# Editing a nanobody against the ATPase CpaF

The target is CpaF, a Flp pilus assembly ATPase from an unclassified Microbacterium, and the sequence may cover just one domain.

Target sequence: MMMSVDVPDPDVDAGQVIVSLTVFSADPIDQLASFGTERAAGESEHRYSLGTITFDQPDWNARIDQLESALDTLLDFLDPLPEAVLHAEGTVVRIFMTLPRGAETISARLVRRLANLNVTLWIDT

Starting nanobody sequence: DVQLVESGGGLVQPGGSLRLSCAASGDASFIDAMGWYRQAPGKQRELVATIDNVFITQYADSVKGRFTISRDNAKNTVYLQMNSLRPEDTAVYYCNALVIRATGPVTHYWGQGTLVTVSS

This is the structural model for those sequences.
């Protein structure tokens, strides 16, 4: 056993998915004021948390559908935003993903939606 | 750091109800989601329910329709209302908080757990 045997291990990774939509910006974004706007200590940019979905689905086929539904739910928060806001200099629209080990599928439709909304992906396995 | 304190566990008869609470303190203003996990004797810890800062909720299939997660924004407190309890719901219930930072990894914080026993 290595360095962390004495703490409760969150042994829930077998089918766990975490997806979170976050917008980072150099300047405040008025349209996102309700999503939390204060800079964290040591951060140089504004941070807006537009939602975080966590689920556990060990069935690979069902997980594909559930992941796509979760991503669509989060991306719907971006639909009302002007394109200029999404593409503004100093603004990053990001999905953080924690995915189970192994292969996951992201459909061509969803890849196109992400690209159209100028979304970047941060994937942690 | 974030500290989590669970309360509300206990002994209840099948078909009964129980409400768990989890209060977050410390650097709690940056919590992106909170949730409940449970671990029964001899089993792996499993996700029960989560709620995020925009009130999106998720439930394990085994508790859907019986359990309700809710959040009090003013208190940084999450609740789990457990109805129609069954013996298989017997477990230690752990509160979890998730923090996503701008450039850092996802961080999980855990409470010490509260025991729920459903016994006829």
């Amino acid at each position: 056993m290595m360095m962390s045997v004495d703490v409760p291990d969150p042994d829930v990774d077998a089918g766990q998915v975490i997806v979170s939509l976050t917008v980072f910006s150099a300047d405040p974004i008025d349209q996102l004021a309700s999503f939390g706007t204060e800079r964290a200590a040591g951060e140089s940019e504004h941070r807006y948390s537009l939602g975080t979905i966590t689920f556990d689905q060990p069935d690979w086929n069902a997980r594909i559908d559930q992941l796509e539904s979760a991503l669509d739910t989060l991306l719907d928060f971006l639909d009302p935003l002007p394109e200029a806001v999404l593409h503004a200099e100093g603004t990053v629209v990001r999905i953080f993903m924690t995915l189970p080990r192994g292969a996951e599928t992201i459909s061509a439709r969803l890849v196109r939606r992400l690209a159209n909304l100028n979304v970047t992906l941060w994937i942690d396995t | 750091d974030v500290q989590l304190v669970e309360s509300g566990g206990g002994l209840v008869q099948p078909g009964g109800s129980l409400r768990l609470s989890c209060a977050a303190s410390g650097d709690a203003s940056f919590i992106d989601a909170m949730g409940w996990y449970r671990q029964a004797p001899g089993k792996q810890r499993e996700l029960v329910a989560t709620i995020d800062n925009v009130f999106i909720t998720q439930y394990a299939d085994s508790v859907k329709g019986r359990f309700t997660i809710s959040r009090d924004n003013a208190k940084n407190t999450v609740y789990l209302q457990m109805n129609s309890l069954r013996p298989e719901d017997t477990a230690v219930y752990y509160c979890n908080a998730l923090v996503i930072r701008a450039t850092g990894p996802v961080t999980h914080y855990w409470g010490q757990g509260t025991l729920v026993t459903v016994s006829s």

The site is built around a target strand running from S49 to D56, with helix residues F35, T73 and F77 nearby and further strands carrying I18, R47, F96 and W122. The binder's CDR2 lies along the first strand, CDR1 reaches R47, and CDR3 touches I18 and F96. All structures and binding outcomes here are predictions, and none has been measured.

Residues are numbered sequentially along each chain, without an antibody numbering scheme. Every edit is to the binder, and each step is compared with the current lead, initially the starting design.

## Step 1: D52S

With D52S, computed binding goes up. The serine in CDR2 still rests on target G51 and T52, although the aspartate's hydrogen bond to the T52 backbone is lost. Binder F30 gains a backbone hydrogen bond to target R47. A small, uncharged side chain may sit more comfortably this close to the strand. D52S is carried forward.

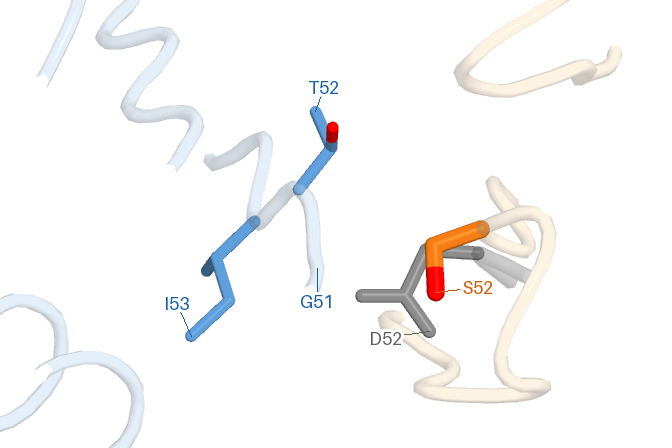
D52S beside target G51, T52 and I53, with the old side chain gray, the new one orange and target residues blue. Each close-up shows one of several predicted models, with close polar atoms joined by dashes; only those that persist from model to model count as bonds in the text.

## Step 2: F30E + I56N + G104I

F30E + I56N + G104I sends computed binding far down, and no reliable pose emerges. In the current lead, binder F30 lies against target E38, R39 and A40, I56 against target I53 and F77, and G104 grazes target W122. Making two hydrophobic residues polar may be costly, but the three edits cannot be separated.

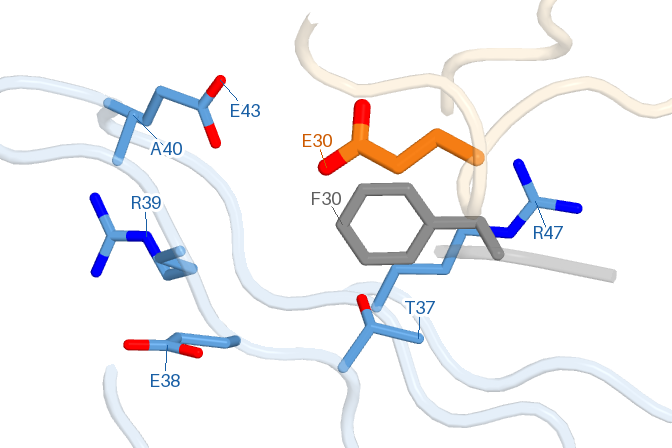
F30E with target E38, R39, A40 and R47.

## Step 3: A33Q + S52N

After A33Q + S52N, computed binding goes down sharply, and the binder's placement is uncertain. Both original residues are small and touch target T52, so enlarging them together may crowd the strand. Neither edit is kept.

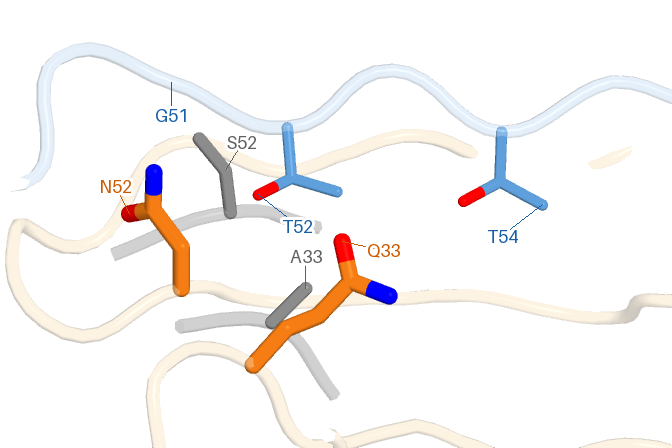
S52N and A33Q near target G51, T52 and T54.

## Step 4: S29P + Q58L + A102P

Computed binding goes down steeply with S29P + Q58L + A102P, leaving no trustworthy pose. Binder S29 has no stable target contact, Q58 touches target I53, and A102 meets target F24 and hydrogen-bonds through its backbone to R94. Proline restricts the backbone and cannot donate a hydrogen bond, which might disturb either loop. The edits are dropped.

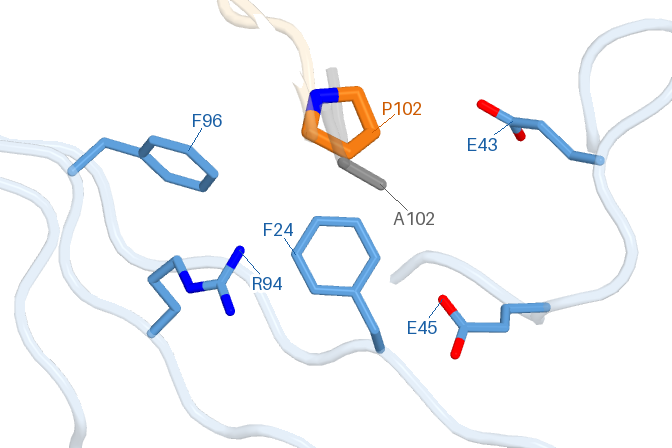
A102P among target F24, R94 and F96.

## Step 5: A33E + I56L + G104P

A33E + I56L + G104P makes computed binding go up. In CDR1, E33 keeps the alanine's contact with target T52 and adds hydrogen bonds to target T54, including its backbone. Binder L56 stays on target I53 but trades F77 for T73. In CDR3, P104 settles against target W122, which glycine only brushed, and R101 gains a backbone hydrogen bond to target R94.

A carboxylate suits threonine's hydroxyl, and proline stacks well on aromatic rings, so several changes could contribute. All three edits enter the current lead.

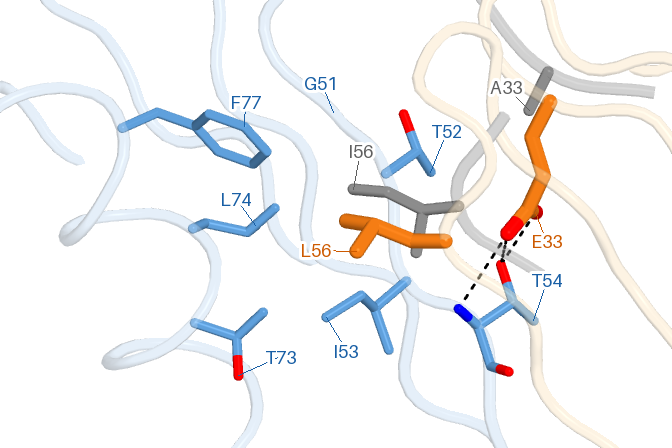
I56L and A33E with target T52, I53, T54, T73 and F77.

## Step 6: D32F + T103P

With D32F + T103P, computed binding goes far down and the pose cannot be assigned with confidence. Binder D32 forms a salt bridge with target R47 and a hydrogen bond to S49, neither of which a phenyl ring can supply. Binder T103 only skims target W122, so the lost aspartate is the likelier cause, though proline could also distort CDR3.

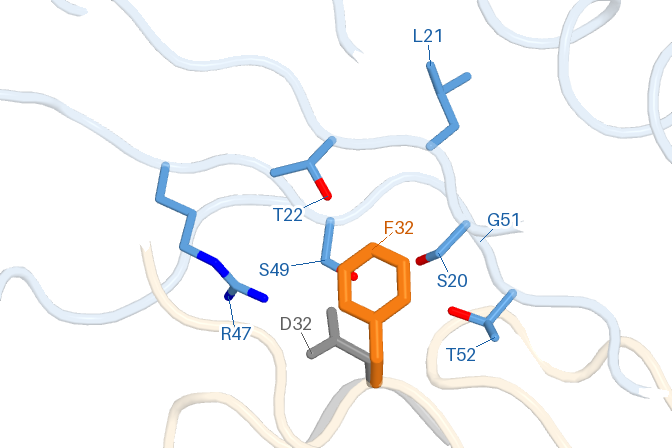
D32F near target R47 and S49, with the variant laid onto the earlier design's pose.

## Step 7: S52T + I100L

S52T + I100L takes computed binding down by a large margin, and the binder adopts a different pose. Its new threonine has no lasting target contact, where serine touched target T52. Binder L100 still meets target F96 but lacks the isoleucine's backbone hydrogen bond to R47. These chemically modest edits may upset a close fit, and both are discarded.

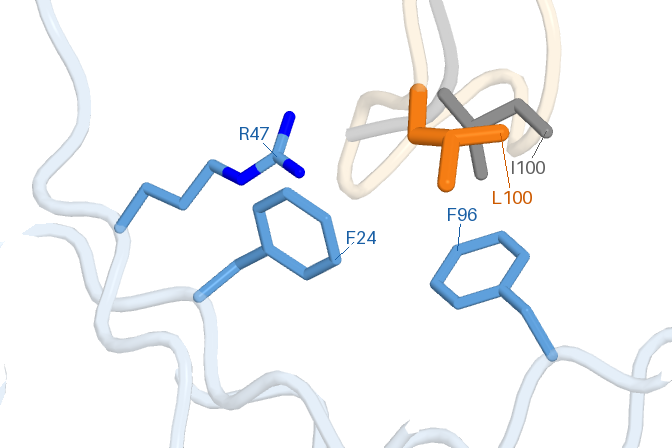
I100L with target F24, R47 and F96, with the old binder laid onto the new pose.

## Step 8: E33W

On its own, E33W drives computed binding far down, with no dependable pose. Tryptophan removes the carboxylate that hydrogen-bonds to target T54 and puts a large ring system next to target T52. Since the earlier alanine allows a pose without those bonds, bulk is probably part of the problem. E33 stays.

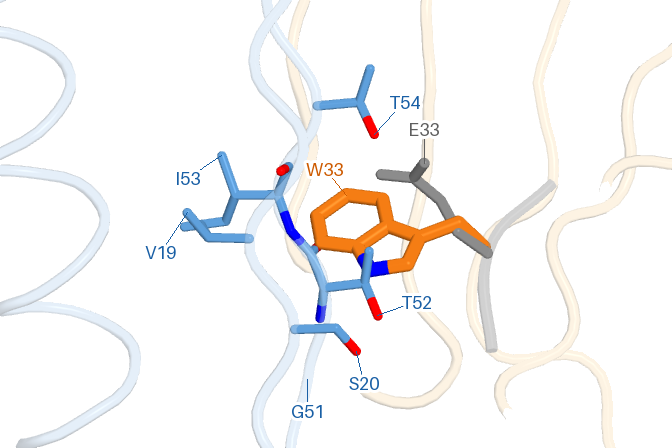
E33W by target T52, I53 and T54, with the variant laid onto the earlier design's pose.

## Step 9: L56M + I100K

For L56M + I100K, computed binding goes down heavily and the model finds no convincing placement. Binder L56 rests on target I53 and T73, while I100 lies on target F96 and bonds through its backbone to R47. Methionine remains hydrophobic, whereas lysine brings positive charge near that arginine and seems the more disruptive edit.

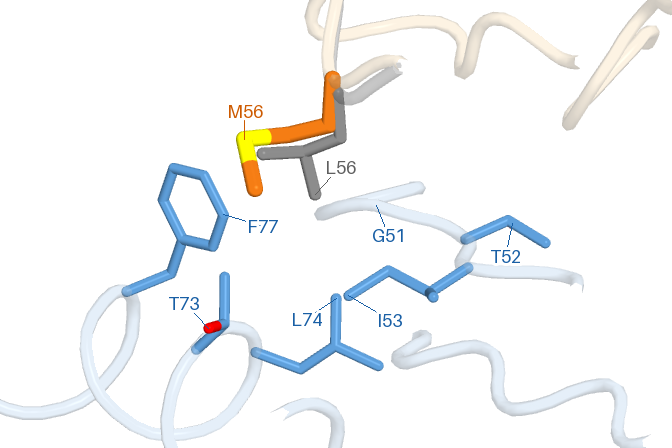
L56M near target I53, T73 and F77, with the variant laid onto the earlier design's pose.

## Step 10: D32Y + S52T + N53A

Computed binding goes far down under D32Y + S52T + N53A, and the pose is unresolved. The edits remove binder D32's links to target R47 and S49, add a branch beside target T52, and delete the N53 amide that hydrogen-bonds to S49. Stripping so much from one polar patch plausibly unseats the binder.

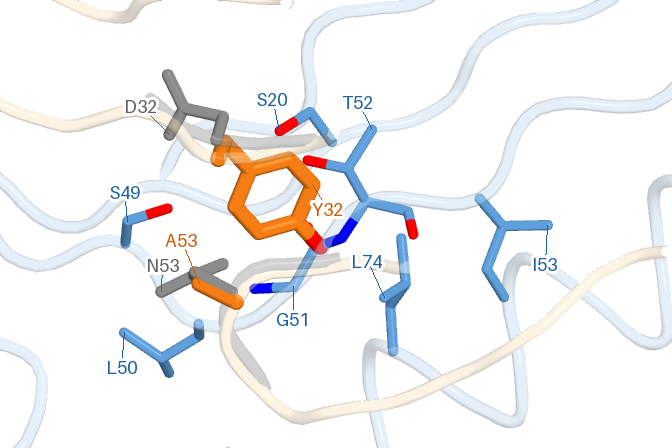
D32Y and N53A near target S49, L50 and G51, with the variant laid onto the earlier design's pose.

## Step 11: T103D + V106K

With T103D + V106K, computed binding goes up. Binder K106 keeps valine's contact with target F96, reaches I18, hydrogen-bonds to T98 and forms a salt bridge with D124. Lysine suits this mixed surface, having a hydrocarbon stem and a charged tip.

Binder D103 makes no consistent contact, where threonine grazed target W122. Binder R101 also loses its bond to target R94, and A102 leaves target F24. The contacts point to the lysine, although it is not tested alone. Both edits join the current lead.

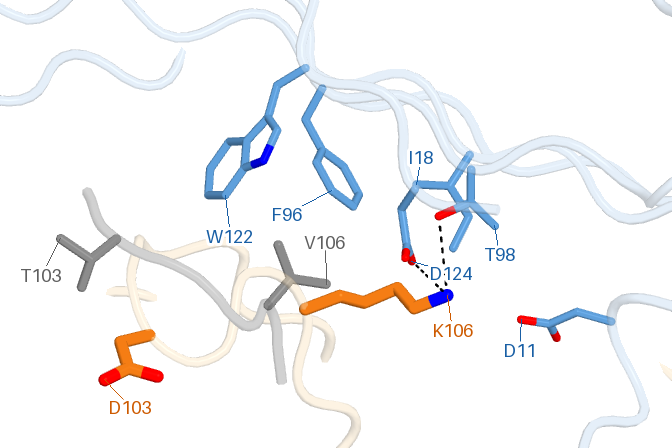
V106K and T103D with target I18, F96, T98, W122 and D124.

## Step 12: V54L

V54L alone makes computed binding go down sharply. The CDR2 leucine touches the same target F35, L50 and F77 as valine, and binder R45 even gains a hydrogen bond to the backbone of target P8. The contacts do not explain the loss, though this hydrophobic pocket may fit the shorter residue better. Valine is retained.

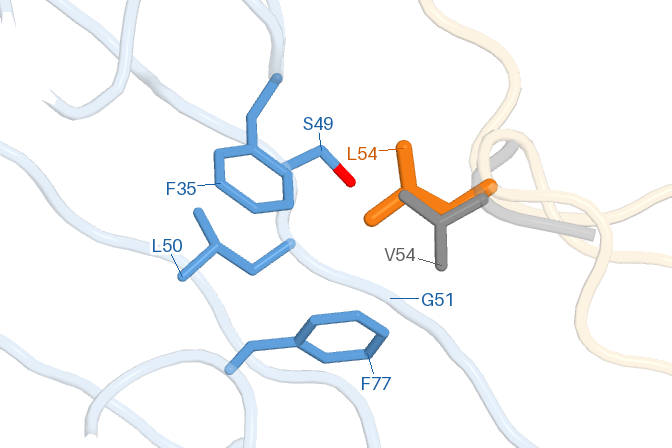
V54L against target F35, L50 and F77.

## Step 13: F30L + Q58G + K106S

After F30L + Q58G + K106S, computed binding goes far down and the pose shifts. Binder S106 keeps none of lysine's contacts, G58 only brushes target T54 where glutamine touched I53, and L30 meets target A40 instead of skimming T37 and E38. Binder T50 gains target T54, but L47 loses target D56 and L56 loses target T73. The shortened side chains at 58 and 106 probably both matter.

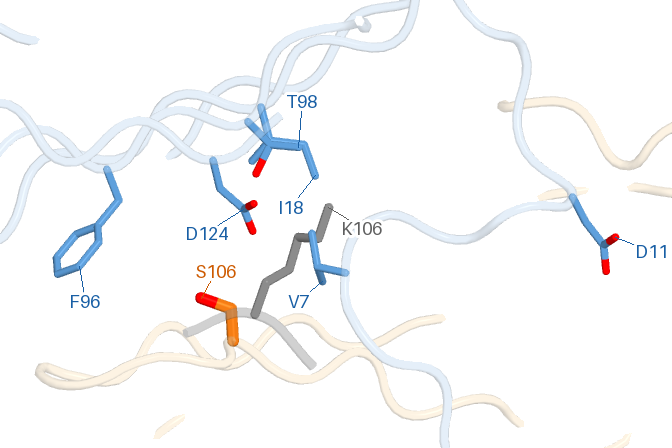
K106S with target I18, F96, T98 and D124.

## Step 14: F30Y + S52T + L56F

F30Y + S52T + L56F brings computed binding down steeply, with a displaced pose. Binder Y30 sits more fully on target T37 and E38, and F56 keeps leucine's partners. The new threonine hydrogen-bonds to the backbone of target T52 and reaches I53, while binder S29 and D32 also gain contacts.

However, binder E33 loses target T52 and the T54 backbone, and framework Y37 loses its hydrogen bond to target Q16. The added bulk may push the binder off these anchors.

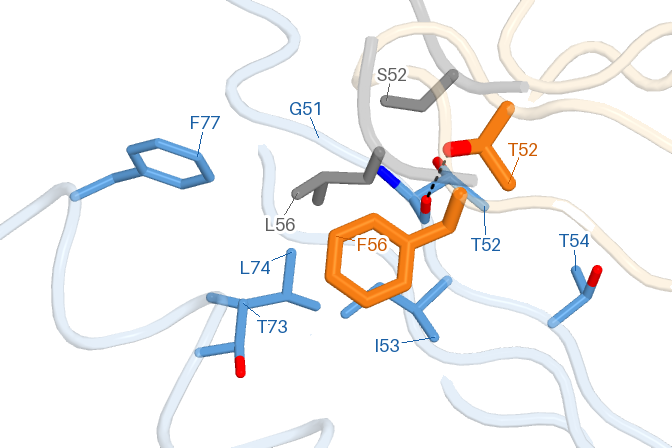
L56F and S52T with target T52, I53, T54 and T73.

## Step 15: D32H + I100V

With D32H + I100V, computed binding goes down a long way, and no pose is well supported. Histidine lacks the negative charge that pairs with target R47, and valine offers less surface than isoleucine to target F96. Either loss could be responsible, so both original residues remain.

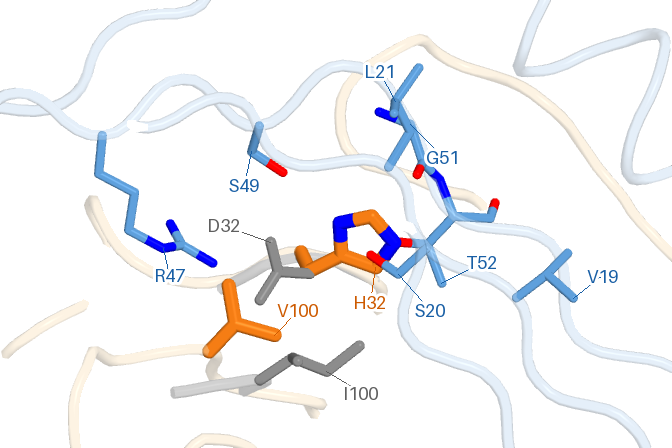
D32H and I100V near target R47 and S49, with the variant laid onto the earlier design's pose.

## Step 16: F30Y

F30Y leaves computed binding essentially unchanged. Tyrosine rests on target A40, whereas phenylalanine only skims T37 and E38, and the edit is not kept. Its neutrality suggests that the loss in step 14 comes from S52T, L56F or the combination.

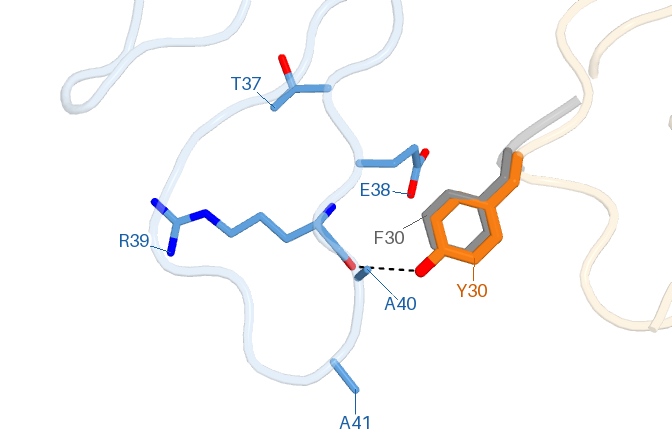
F30Y beside target T37, E38 and A40.

## The final design

The best design is the lead from step 11, carrying A33E + D52S + I56L + T103D + G104P + V106K. Its computed binding is far above that of the start, and its interface is predicted with confidence.

Final nanobody sequence: DVQLVESGGGLVQPGGSLRLSCAASGDASFIDEMGWYRQAPGKQRELVATISNVFLTQYADSVKGRFTISRDNAKNTVYLQMNSLRPEDTAVYYCNALVIRADPPKTHYWGQGTLVTVSS

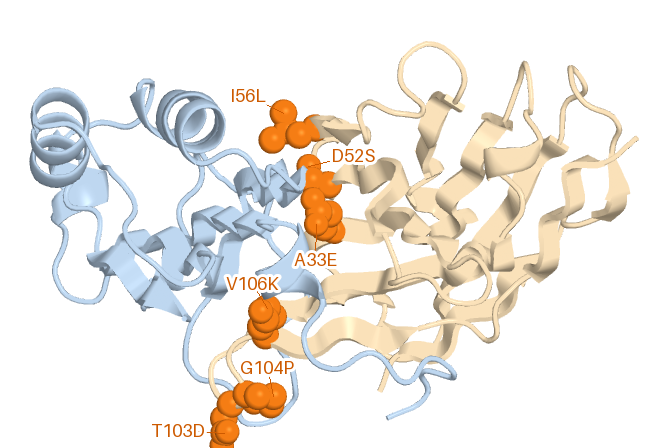
The final complex, with the target pale blue, the binder pale orange and side chains that differ from the start as orange spheres.

## What this target wants

Along the target's S49 to D56 strand, the predictions favor polar side chains: binder D32 pairing with target R47 and S49, N53 bonding to S49, E33 bonding to T54, and a small serine at binder position 52. Beside these, they favor aliphatic residues of fitting size, with V54 in the target's F35, L50 and F77 pocket and L56 on target I53 and T73.

In CDR3, the favored arrangement has I100 on target F96, prolines near W122, R101 paired with target E43, and K106 reaching across to D124. Framework Y37, Q44 and L47 complete the predicted interface.

The clearest things to avoid are tryptophan at binder position 33 and leucine at 54, each tested alone. Every variant that replaces D32, S52, I100 or K106 also has much lower computed binding, although always in company with other edits.